# Redesigning a minibinder for UbiX

The target is the flavin prenyltransferase UbiX from Saccharolobus solfataricus.

Target sequence: MVKEAGTKNRREKTKRIIIGISGASGTIYGIRTVQFLNELGYEIHIIISKSAEKVAQKELGINLINELKKYSSYIYNQSQIEASPSSSSFSITSKGMIIIPCSIKTLAEIANGIGSNLLSRTALNFIRTNKRLVLVIRETPLGAIELENALKLARLGVYIMPASPAFYILPKNIDDMINFIVGKALDLLGIKHDIYKRWKG

Starting binder: GMMEIFEELEEMVEKGLEKGQPSPNMEQLLELAAQVVQYMKKNGEIDDEEEMDLYAQIQALQAKVEAAN

Predicted structure:
């Protein structure tokens, strides 16, 4: 007999998504991901590195935390290693995690099992609990060490997504390119969206 | 070496096709394989003819992945 009646329903947080923003070029991709997920009604938990704050100031002239606060009240610095995303129960009750952009430093930490900060620890929990993890790698070209790290994670089912597409026609403008890359990352998590116009294709 | 990494990525895709696993994971594996080819060419590990052959292998697998969707 399946026992389902009379027990308080433990609700899966299918609307929760973890977004990591690390210190690689392309913080706009992370911001746009958060913006789109907020429009879709997701509960967004955002983990940022100090390097990501510096990159956002340099690339966009903005305070990254102030910008993200427009879309989520759950913003963590990667130094907050005891924050709620660090628990494996958090990954179990979440839909998935995207690190966008993912620096080669963060890639290496995850590939080698180094969970010394909140960002890498949370990512390792998604691997351990067999939940979807997407790493959007902005840096090109990748060297032998990075490719070996990427293969190691791919063997574990982690989705390694290069942000510099080798095989498809680039969009005509920056907004279309951002929407395409962000949209592909959301597709990998199985998230329905219409953040770019889908004309027969 | 990098050639062994390329071959393993191809094998992962081929095994996924045999088990009926659809993209997008297989698509991401092939994009990673293309990065390996770029690395080998840039670092002189393969010549122009080898590069074309490896890209042709990737394209053949991409077609199989698309057909399996």
């Amino acid at each position: 007999m399946v026992k389902e009646a009379g027990t308080k329903n433990r609700r899966e947080k299918t609307k929760r998504i973890i977004i990591g923003i690390s210190g690689a070029s392309g913080t706009i991709y992370g911001i746009r991901t958060v913006q789109f997920l907020n429009e879709l009604g997701y509960e967004i938990h955002i983990i940022i590195s100090k390097s990501a704050e510096k990159v956002a100031q340099k690339e966009l002239g903005i305070n990254l935390i102030n910008e993200l606060k427009k879309y989520s009240s759950y913003i963590y610095n990667q130094s907050q290693i005891e924050a709620s995303p660090s628990s494996s129960s958090f990954s179990i009750t979440s839909k998935g995690m995207i690190i966008i952009p993912c620096s080669i430093k963060t890639l290496a930490e995850i590939a080698n099992g180094i969970g010394s900060n909140l960002l890498s620890r949370t990512a390792l929990n998604f691997i351990r609990t067999n939940k979807r993890l997407v790493l959007v790698i902005r840096e090109t070209p990748l060297g032998a060490i990075e490719l070996e790290n990427a293969l190691k994670l791919a063997r574990l089912g982690v989705y390694i997504m290069p942000a510099s597409p080798a095989f498809y026609i680039l969009p005509k403008n920056i907004d279309d390119m951002i929407n395409f890359i962000v949209g592909k990352a959301l597709d990998l998590l199985g998230i329905k969206h219409d953040i770019y116009k889908r004309w027969k294709g | 070496g990098m050639m062994e990494i390329f071959e393993e990525l191809e094998e992962m895709v081929e095994k996924g096709l045999e088990k009926g696993q659809p993209s997008p994971n297989m698509e991401q594996l092939l994009e990673l394989a293309a990065q390996v080819v770029q690395y080998m060419k840039k670092n002189g590990e393969i010549d122009d003819e080898e590069e074309m052959d490896l890209y042709a292998q990737i394209q053949a697998l991409q077609a199989k992945v698309e057909a399996a969707n």

Every structure and binding effect described here is computed, not measured.

## 1. E4→Q/L9→F/P22→M/N25→H

Q: What does E4→Q/L9→F/P22→M/N25→H do to the starting binder?

A: It is predicted to improve binding greatly and becomes the incumbent, the design that subsequent variants build on. F9 in helix 1 and H25 in helix 2 keep their predecessors' target partners, L151 and Y159, and their rings may cover these side chains better. Loop residue M22 grazes target R132, while position 4 stays uninvolved. Binder Q28 also gains a hydrogen bond to the backbone of target I160. No single mutation can take the credit.

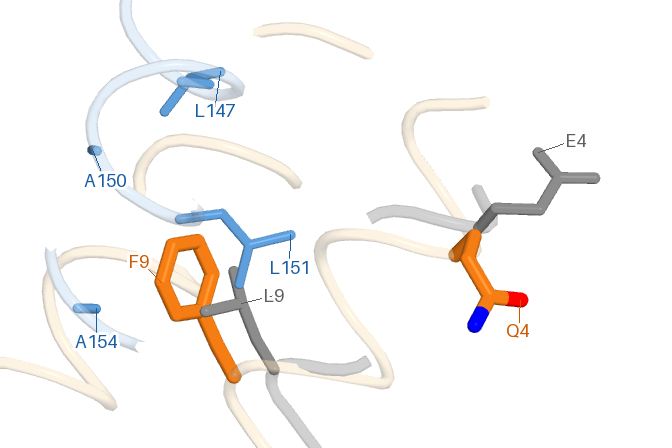
L9→F and E4→Q with target L147, A150, L151 and A154, showing old side chains in gray, new ones in orange and target residues in blue. Only one of the repeated predictions is pictured each time, with dashes for its possible hydrogen bonds; the discussion ignores those that don't recur across predictions.

## 2. F9→M/P24→M/Q28→W/Q59→W

Q: How does F9→M/P24→M/Q28→W/Q59→W fare?

A: This variant is predicted to be highly deleterious, so the incumbent stays. All four original residues touch the target: F9 at L151, P24 at D187 and L188, Q28 at Y159, I160 and L188, and Q59, in helix 3, at F167. The variant cannot be placed reliably on the target, so crowding by tryptophan is only a guess.

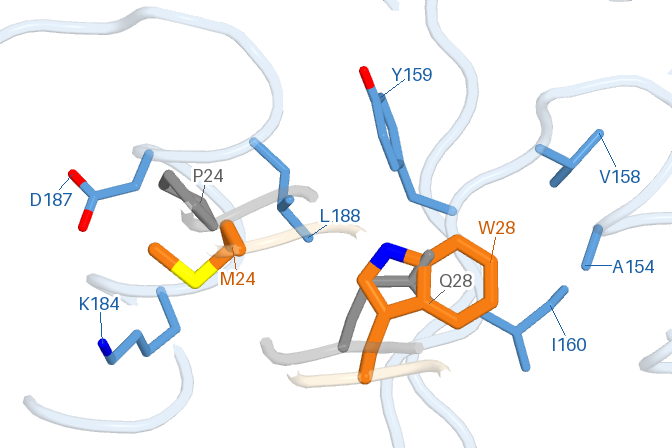
Q28→W and P24→M with target residues including Y159, I160, D187 and L188.

## 3. Q38→W/Q59→T

Q: What comes of Q38→W/Q59→T?

A: The pair is predicted to impair binding and is dropped. In helix 2, W38 rests against target P141, which glutamine only brushed, but the shorter T59 loses target F167. That loss may outweigh the new packing, although contacts shift elsewhere too.

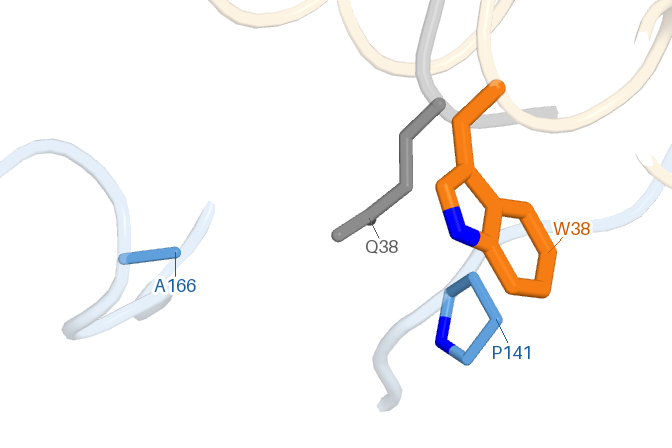
Q38→W with target P141 and A166.

## 4. F9→L/H25→N

Q: What if F9→L/H25→N restores two starting residues?

A: The reversal is predicted to be very harmful, and F9 and H25 stay. The smaller side chains still reach target L151 and Y159, but binder L32 slips from target P162 back to A150, and binder M12 loses target R155. The rings may together influence how the helices sit, though their separate shares are unclear.

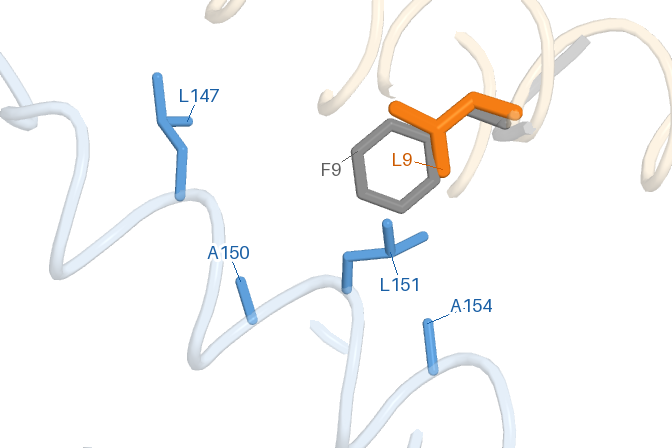
F9→L with target L147, A150, L151 and A154.

## 5. E27→I/E31→V

Q: How does E27→I/E31→V, making two helix 2 positions hydrophobic, compare?

A: It is predicted to impair binding severely and is discarded. Binder E27 forms a salt bridge with target K184, whereas I27 has no stable partner. Binder E31 accepts hydrogen bonds from the target backbone at A166 and F167. Valine lies against the same loop but cannot make those bonds. Losing both polar anchors plausibly explains the result.

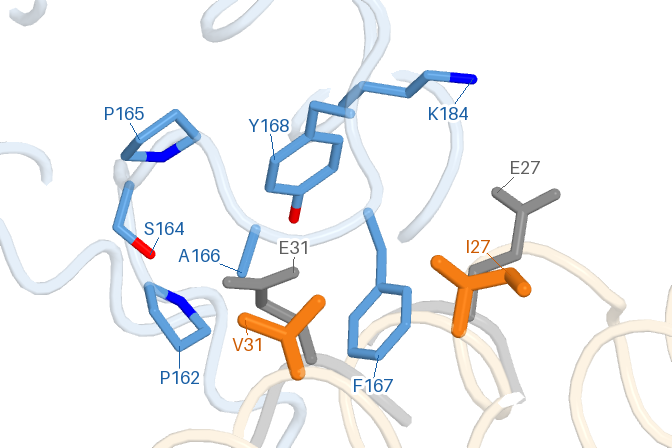
E31→V and E27→I with target residues including A166, F167, Y168 and K184.

## 6. E27→L/E66→D

Q: What is the effect of E27→L/E66→D?

A: The incumbent holds, as this variant is predicted to be deleterious. L27 gives up the salt bridge to target K184, although its backbone hydrogen-bonds to target Y168. In helix 3, position 66 goes from no lasting contact to skimming target K200. The missing charge pair may contribute, but neither mutation is tested alone.

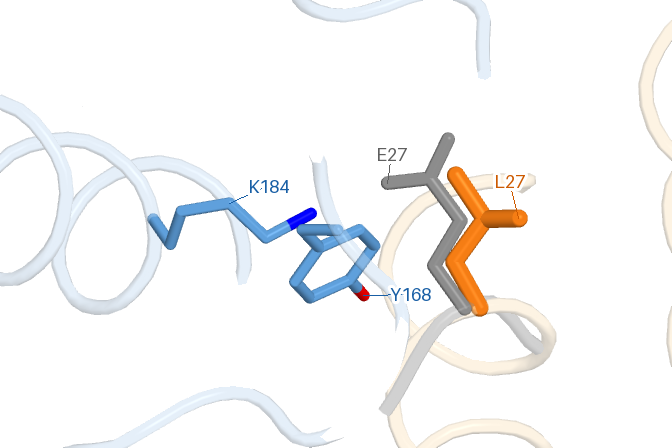
E27→L with target Y168 and K184.

## 7. M12→L/Q28→N

Q: Where does M12→L/Q28→N lead?

A: It is predicted to be beneficial and becomes the incumbent. L12 in helix 1 retains methionine's contacts with target A154 and R155. In helix 2, the shorter N28 leaves target Y159, I160 and L188 to lie against M161 and P162 and hydrogen-bond to K184. Its amide may fit this spot better, though L12 could also contribute.

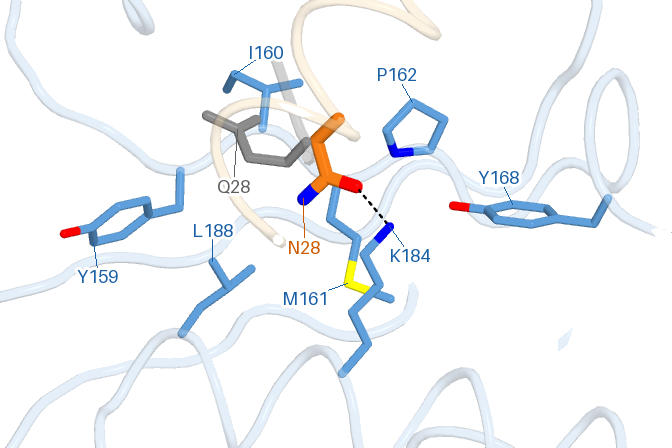
Q28→N with target residues including I160, M161, P162 and K184.

## 8. M52→A/K64→R

Q: What happens with M52→A/K64→R in helix 3?

A: The change is predicted to be neutral and is not kept. Neither position has a lasting target contact before or after, which probably explains the indifference.

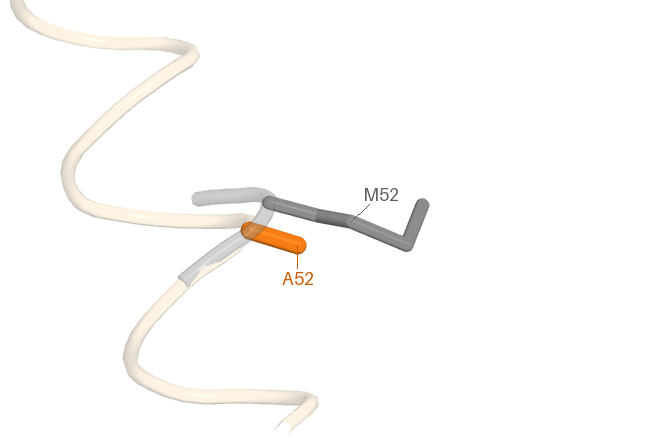
M52→A, with no target residue near enough to draw.

## 9. I5→N/L29→I/E31→W/Q35→M

Q: How does the binder respond to I5→N/L29→I/E31→W/Q35→M?

A: These mutations are predicted to be harmful and are left behind. N5 trades hydrophobic contact with target L151 for a hydrogen bond to the L147 backbone. M35 loses glutamine's bond to the backbone of target L142, and I29 loses a faint touch on target A154. W31 covers target M161 and P162, while binder E27 loses its salt bridge. The added bulk apparently fails to offset these losses.

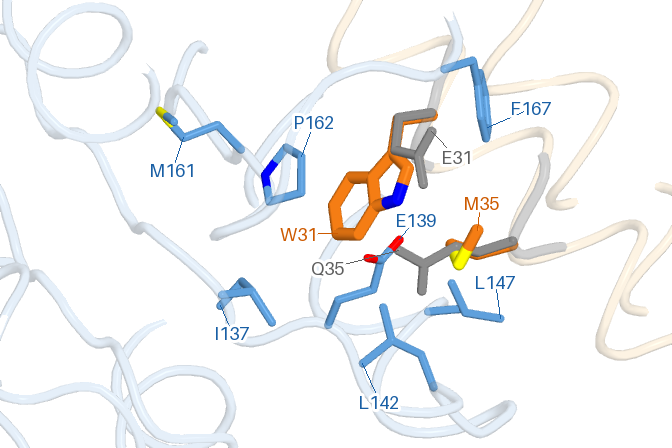
E31→W and Q35→M with target residues including L142, L147, M161 and P162.

## 10. I5→V/E10→L/M26→L/L54→K

Q: What does I5→V/E10→L/M26→L/L54→K do?

A: Predicted to be slightly helpful, it takes over as the incumbent. V5 keeps a hydrophobic contact with target L151, and the other three positions still have no consistent partner. Elsewhere, binder M2 exchanges target L147 for E148, and binder E66 hydrogen-bonds to target Y168. The contacts offer no clear cause for the small gain.

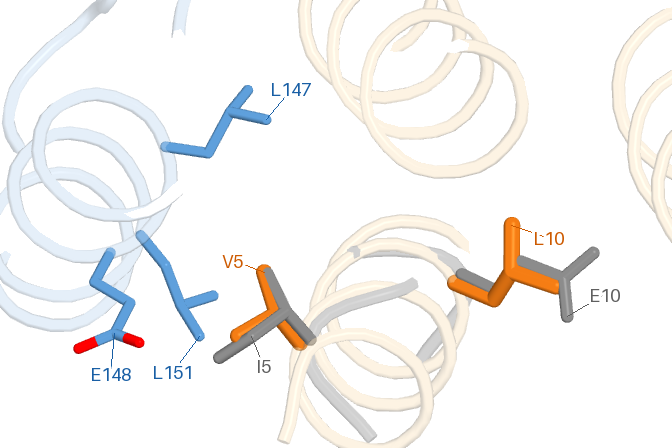
I5→V and E10→L with target L147, E148 and L151.

## 11. H25→I/E27→F

Q: What follows from H25→I/E27→F in helix 2?

A: The pair is predicted to be harmless but no advance, so the incumbent remains. I25 takes over the contact with target Y159, suggesting that a ring is not essential there. F27 loses the salt bridge to target K184 and finds no substitute, so that bridge looks dispensable here, perhaps because binder N28 also engages the lysine.

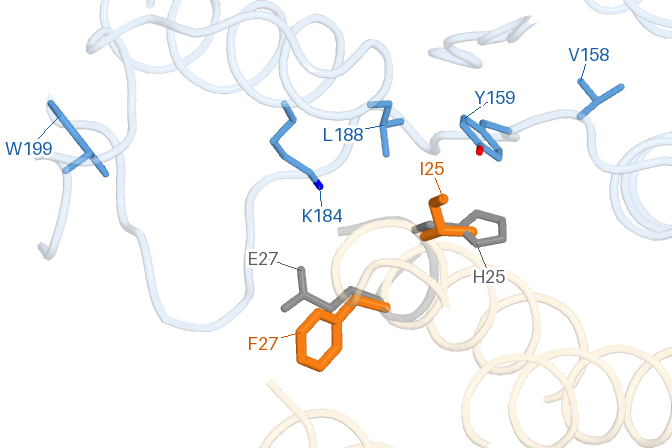
H25→I and E27→F with target residues including Y159, K184 and L188.

## 12. P24→E/Q35→A

Q: How does P24→E/Q35→A turn out?

A: Binding is predicted to be about unchanged, and neither mutation is adopted. Early in helix 2, P24 rests on target K184, whereas E24 sits near the similarly charged D187. A35 loses target L142 and only grazes L147. New contacts, including a hydrogen bond from binder E31 to target S164, may compensate.

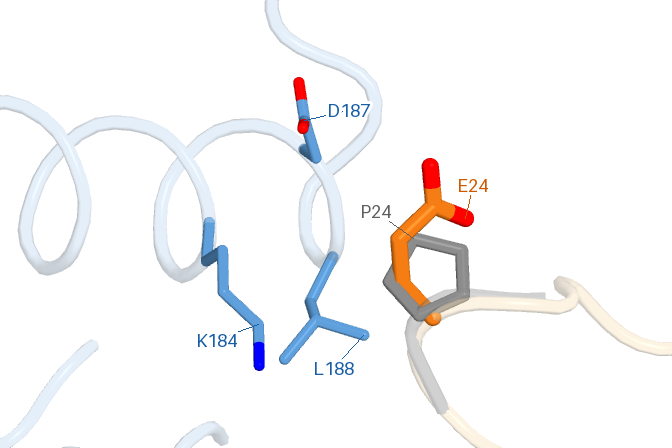
P24→E with target K184, D187 and L188.

## 13. F9→L/P24→E

Q: And what about F9→L/P24→E?

A: This is also predicted to be neutral, leaving the incumbent in place. L9 keeps target L151 but loses A150, and E24 lies against target D187 despite their like charges. A new salt bridge between binder E27 and target K200 may balance this. Leucine's acceptability here cautions against blaming variant 4 on position 9 alone.

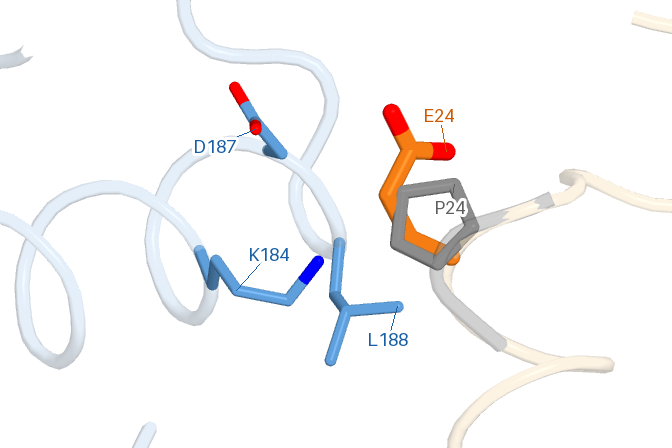
P24→E alongside target K184, D187 and L188.

## 14. M2→F/F9→W/L12→E/H25→M

Q: What results from M2→F/F9→W/L12→E/H25→M?

A: The combination is predicted to be strongly deleterious and is set aside. In the incumbent, M2, F9 and L12 line the target helix from A144 to R155, while H25 meets target Y159. No trustworthy arrangement emerges for the variant. Oversized rings or a charge beside target A154 could be responsible, but there are no new contacts to check.

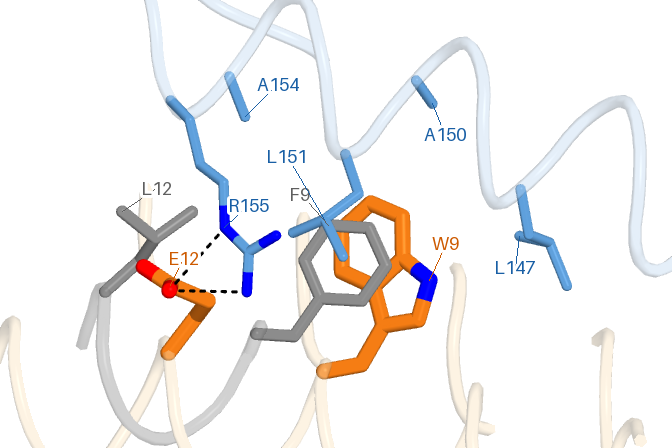
F9→W and L12→E with target L147, A150, L151, A154 and R155.

## What UbiX wants from a binder

The best design is variant 10, which carries the mutations of variants 1 and 7 and is predicted to bind far better than the start.

Final binder: GMMQVFEEFLELVEKGLEKGQMSPHLENLLELAAQVVQYMKKNGEIDDEEEMDKYAQIQALQAKVEAAN

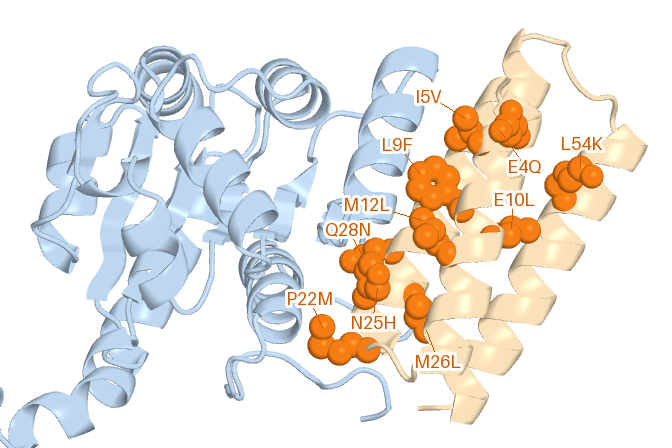
The final complex, with the target in pale blue, the binder in pale orange and side chains that differ from the start as orange spheres.

The predictions favor a hydrophobic stripe on binder helix 1, formed by M2, V5, F9 and L12, against the target helix around L151. Leucine can also serve at position 9, and binder E8 adds a salt bridge to target R155.

On helix 2, they favor histidine or isoleucine at 25 against target Y159, and a short amide at 28 reaching target M161, P162 and K184. Binder E31 and L32 meet target P162, while binder V36 and Y39 cover target L147, G143 and A144. Glutamate is the safer choice at 27 and 31, although the salt bridge from 27 is sometimes expendable.

The predictions argue against making both glutamates hydrophobic or reverting positions 9 and 25 together. Every variant that introduces tryptophan is also predicted to bind worse, though each carries other mutations that may share the blame.